Interviewer: Which surface of the target does this nanobody cover?

Designer: It covers a patch of PaaI, an acyl-coenzyme A thioesterase from Escherichia coli, where a helix near the N-terminus lies beside the edge of a beta sheet. The structures and binding effects discussed here all come from computation, and none has been measured.

Interviewer: The target sequence is: SHKAWQNAHAMYENDACAKALGIDIISMDEGFAVVTMTVTAQMLNGHQSCHGGQLFSLADTAFAYACNSQGLAAVASACTIDFLRPGFAGDTLTATAQVRHQGKQTGVYDIEIVNQQQKTVALFRGKSHRIGGTITGEA

The starting nanobody is: QVQLVETGGGLVQPGGSLRLSCTASGFFVSLTSMNWVRQAPGKGLEWLSGIRSSGGTGYYADSVKGRFTISRDNAKNTLYLQMNSLQPDDTAVYFCARLVGGDINNPHAYWGQGTQVTVSS

Numbering runs sequentially along each chain, without an antibody scheme. Each candidate is compared with the parent, the best design so far. What does G26V do?

Designer: The binder's G26, in CDR1, makes a backbone hydrogen bond to target W5. With valine there, the modelled interface improves, and this candidate becomes the parent. V26 rests against W5 instead of hydrogen bonding to it. Glycine has no side chain to offer a tryptophan, so the added nonpolar contact probably outweighs the lost bond.

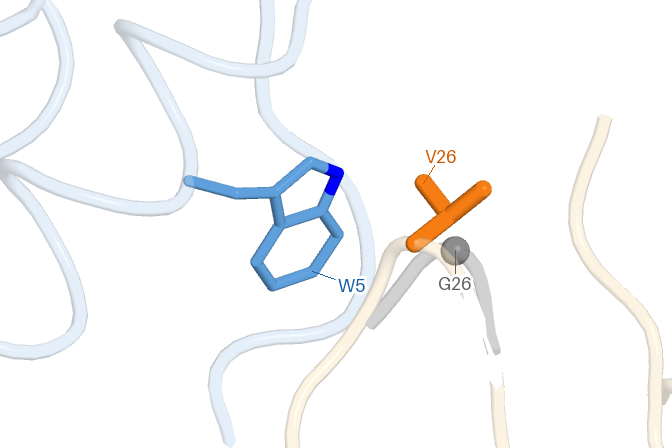
G26V is shown beside target W5, with the old residue in gray, the new one in orange and the target in blue. The close-ups each come from a single predicted structure, whose polar contacts are dashed; some don't hold up in repeat predictions, and the text doesn't count them.

Interviewer: What about G101Y, in CDR3?

Designer: G101 only grazes target T92. The prediction comes out about level, so the parent stays. The tyrosine hydrogen bonds to target D24 and the backbones of G22 and T36, and lies against D24, T36, M37, T38 and T92. Elsewhere, binder V26 reaches target H2, and binder T32 trades its contact with target D24 for a bond to the I25 backbone. Binder S33, however, loses its bonds to D24. The gains and losses may simply cancel.

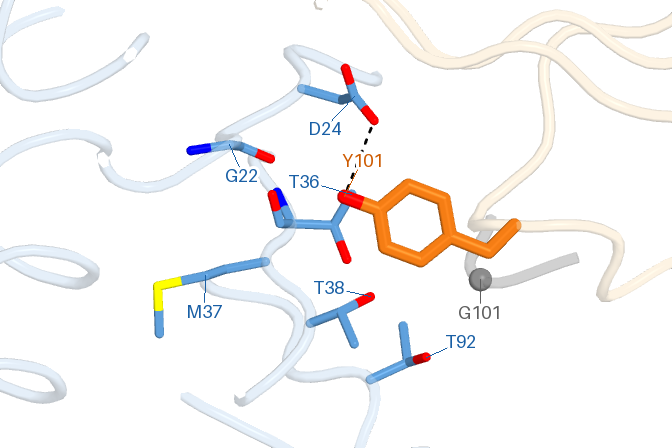
G101Y is shown with target G22, D24, T36, M37, T38 and T92.

Interviewer: How does S33T fare?

Designer: S33, in CDR1, hydrogen bonds to target D24 through both backbone and side chain. Threonine is expected to help slightly, and it is carried forward. It makes the same bonds, so the contacts don't explain the gain. Its branched side chain may hold the hydroxyl more steadily toward the carboxylate.

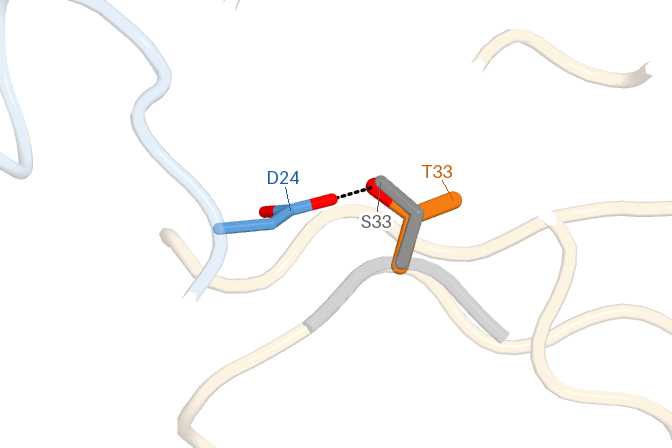
S33T is shown next to target D24.

Interviewer: And R98F?

Designer: R98, in CDR3, leans on target I26 and hydrogen bonds to its backbone. This candidate comes out far behind in the prediction and is dropped. The binder can no longer be placed reliably, so no new contacts can be trusted. A phenylalanine side chain cannot donate a hydrogen bond, which suggests that arginine's polar tip helps anchor the binder on the strand.

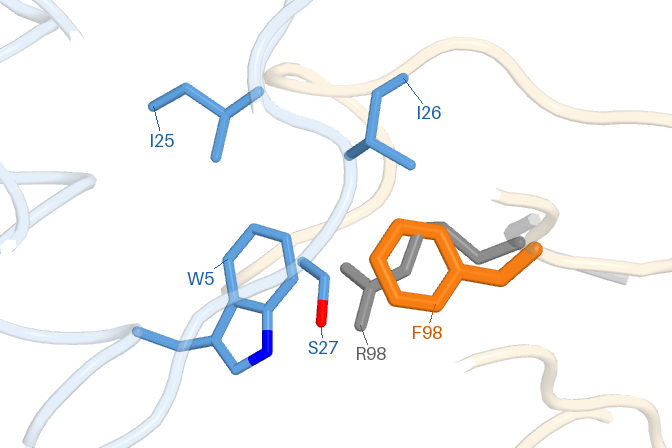
R98F is shown with target W5, I25, I26 and S27, with the old binder superimposed on the new pose.

Interviewer: What happens with T33N?

Designer: The parent's T33 holds target D24 through its backbone and its hydroxyl. The modelled interface deteriorates sharply, so threonine stays. Asparagine keeps only the backbone bond, and binder V26 loses contact with target W5. The amide is polar too, but it probably puts its donor in the wrong place for this aspartate.

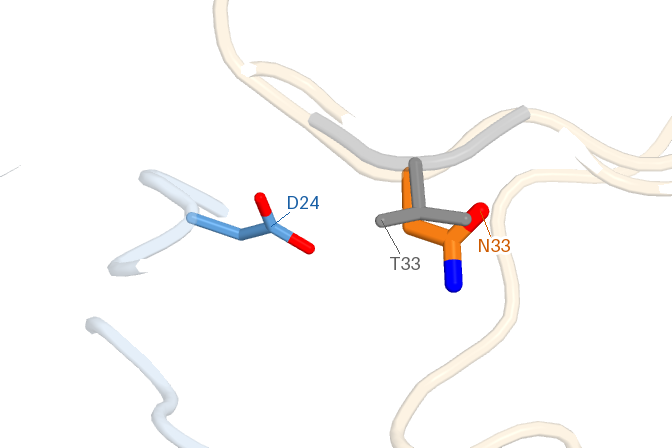
T33N is shown next to target D24.

Interviewer: In CDR2, what comes of S53A?

Designer: S53 touches target Y12 and hydrogen bonds to both Y12 and D24. Alanine comes out ahead in the prediction and joins the parent. It gives up those bonds but still sits against Y12, while binder S54 gains contact with target K19. A partly buried hydroxyl must repay the cost of shedding water, and perhaps this one doesn't, making a methyl group the better neighbor for the ring.

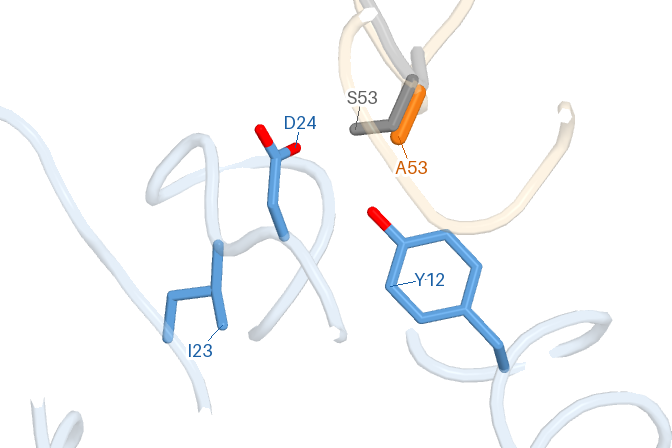
S53A is shown with target Y12, I23 and D24.

Interviewer: With that alanine in place, what does T33S do?

Designer: T33 still has its backbone and side-chain bonds to target D24. Going back to serine is expected to hurt, and the parent keeps threonine. Serine makes the same bonds, so again the contacts offer no explanation. The preference now holds with either residue at binder position 53, which fits the idea that threonine's methyl group steadies the local geometry.

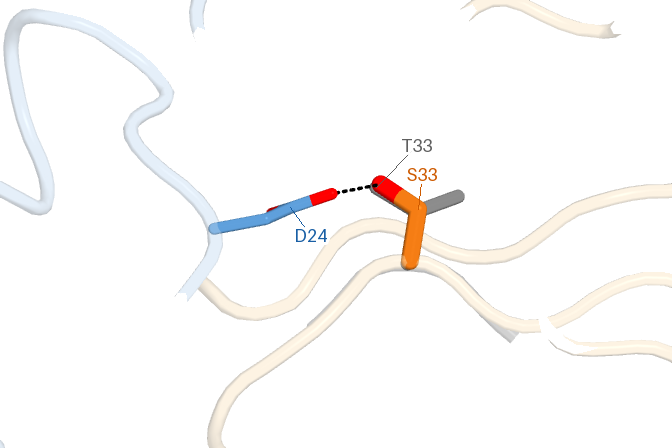
T33S is shown next to target D24.

Interviewer: What about T32N, next door?

Designer: T32 lies against target D24. The candidate falls behind in the prediction and is set aside. Asparagine hydrogen bonds to the backbone of target I25 instead, while in CDR3, V100 loses target I26 and T36, and H108 loses target V34. The new bond may shift the binder enough to lift CDR3 from the sheet.

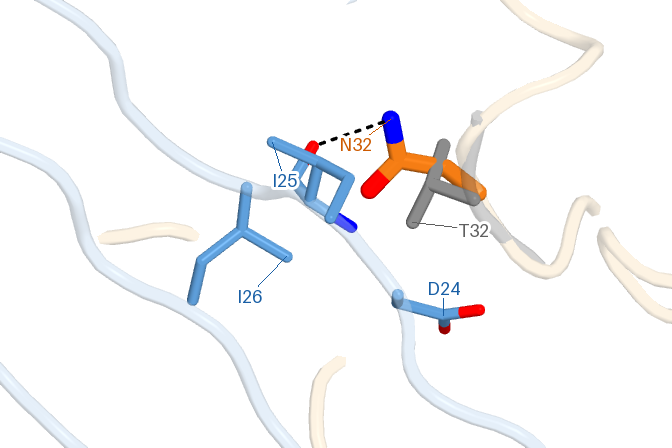
T32N is shown with target D24, I25 and I26.

Interviewer: How does L31Y turn out?

Designer: L31, in CDR1, nestles among target W5, A8, H9, Y12 and I25, and its backbone hydrogen bonds with that of I25. Tyrosine is expected to hurt badly, so leucine remains. The prediction yields no dependable arrangement of the complex. The pocket between helix and strand is probably too tight for a large ring with a polar tip.

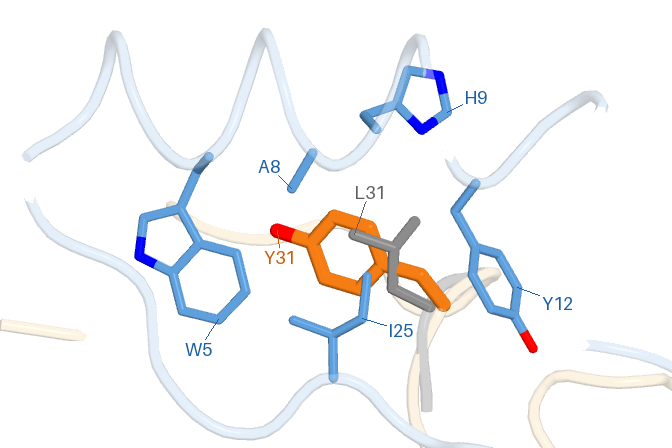
L31Y is shown with target W5, A8, H9, Y12 and I25.

Interviewer: And Y110E?

Designer: Y110, at the end of CDR3, just brushes target I26. The modelled interface is about as good as before, and the replacement is not kept. Glutamate finds no lasting partner, and the contacts of binder V26 with target W5 and binder S54 with target K19 drop away. Why those losses cost so little is unclear, but position 110 itself seems peripheral.

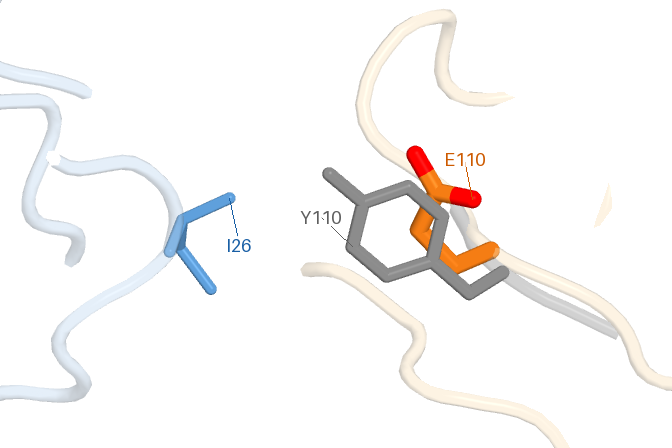
Y110E is shown with target I26.

Interviewer: What does F28P do?

Designer: F28, in CDR1, spreads across W5, Q6 and H9 on the target helix. With proline, the modelled interface deteriorates severely, and the parent stands. Proline reaches W5 and H9 but not Q6. Binder V26, S54 and H108 also lose target W5, K19 and V34, respectively. Both the missing aromatic surface and proline's restricted backbone could contribute.

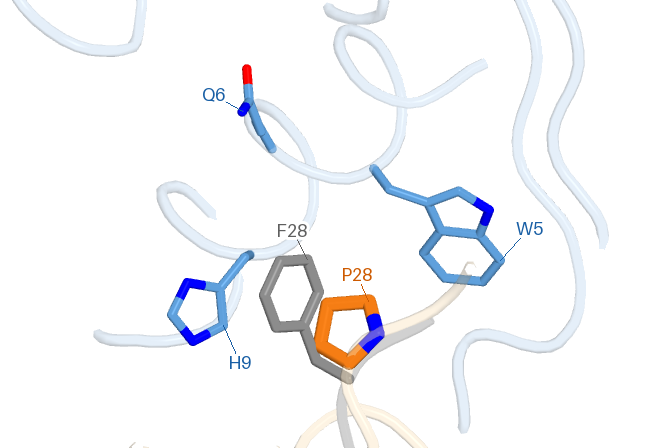
F28P is shown with target W5, Q6 and H9.

Interviewer: How about A53G?

Designer: The methyl group of binder A53 rests on target Y12. Glycine comes out behind in the prediction, so alanine stays. G53 makes only glancing contact with target Y12 and D24. Binder V26 also loses target W5, and binder V100 and H108 lose target I26. Removing the methyl probably leaves a gap and loosens the loop.

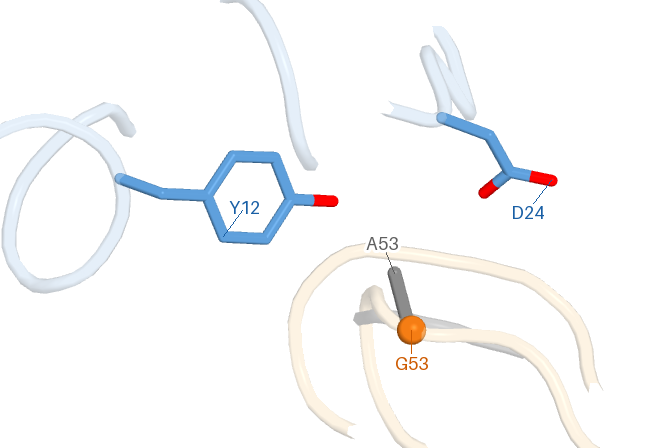
A53G is shown with target Y12 and D24.

Interviewer: What happens with L31I?

Designer: L31 fills the pocket lined by target W5, A8, H9, Y12 and I25. The prediction is essentially unchanged, and the parent keeps leucine. Isoleucine retains the backbone bond to I25 and the pocket contacts other than A8. Binder S30 gains a hydrogen bond to target H9, while binder S54 and H108 lose target K19 and V34. The pocket apparently accepts another aliphatic shape of the same size, though not tyrosine.

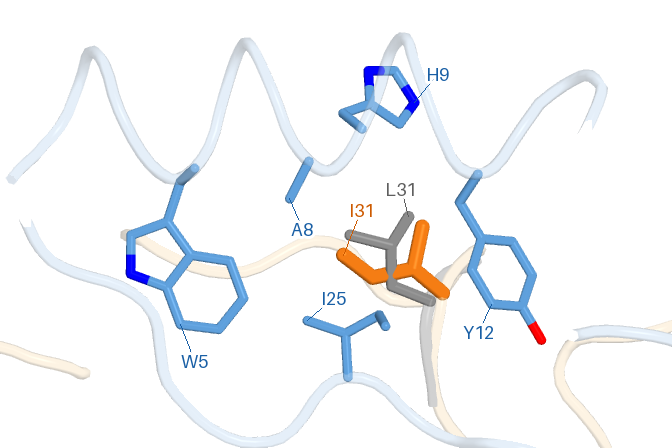
L31I is shown with target W5, A8, H9, Y12 and I25.

Interviewer: And A53I?

Designer: A53 sits against target Y12. Isoleucine lands far behind in the prediction and is not adopted. It touches Y12 and also D24, but binder F28 loses target W5, L31 loses target A8, and S54 loses target K19. A bulky nonpolar group beside the aspartate probably wedges the surfaces apart.

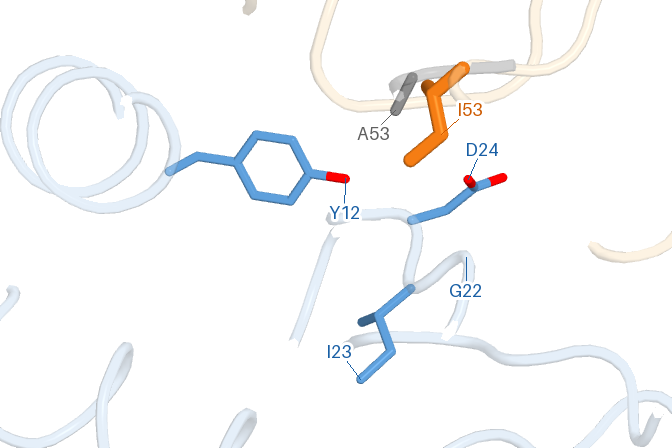
A53I is shown with target Y12, G22, I23 and D24.

Interviewer: Which design is best overall?

Designer: It is G26V/S33T/S53A, which comes out far ahead of the start in the prediction and has a confidently modelled interface. Its sequence is: QVQLVETGGGLVQPGGSLRLSCTASVFFVSLTTMNWVRQAPGKGLEWLSGIRASGGTGYYADSVKGRFTISRDNAKNTLYLQMNSLQPDDTAVYFCARLVGGDINNPHAYWGQGTQVTVSS

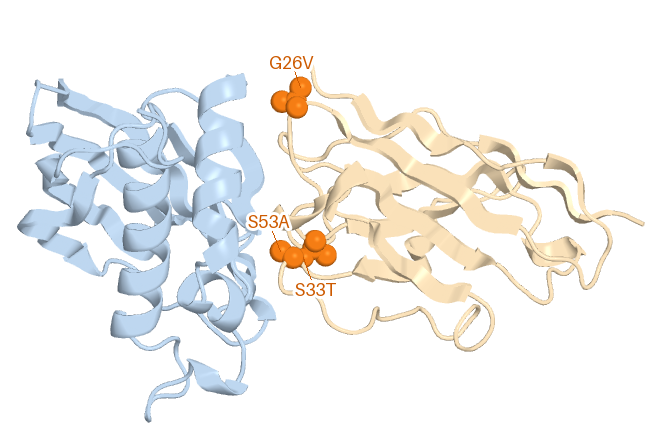
The whole final complex is shown with the target in pale blue, the binder in pale orange and the side chains of G26V/S33T/S53A as orange spheres.

Interviewer: So what does this target want from a binder?

Designer: The predictions favor a nonpolar CDR1 face against the target helix. That means valine at binder position 26 against target W5, phenylalanine at 28 across W5, Q6 and H9, and leucine or isoleucine at 31, filling the pocket and pairing its backbone with target I25.

Along the strand, they favor well-placed polar groups: threonine at binder positions 32 and 33 by target D24, and arginine at 98 bonding to the backbone of target I26. Beside target Y12, binder position 53 does best small and nonpolar, with alanine ahead of serine, glycine and isoleucine.

They argue most strongly against proline at 28, tyrosine at 31, asparagine at 33, isoleucine at 53 and phenylalanine at 98. Extra contacts alone are no guide, since those made by tyrosine at 101 or asparagine at 32 come with losses elsewhere and bring no predicted gain in binding.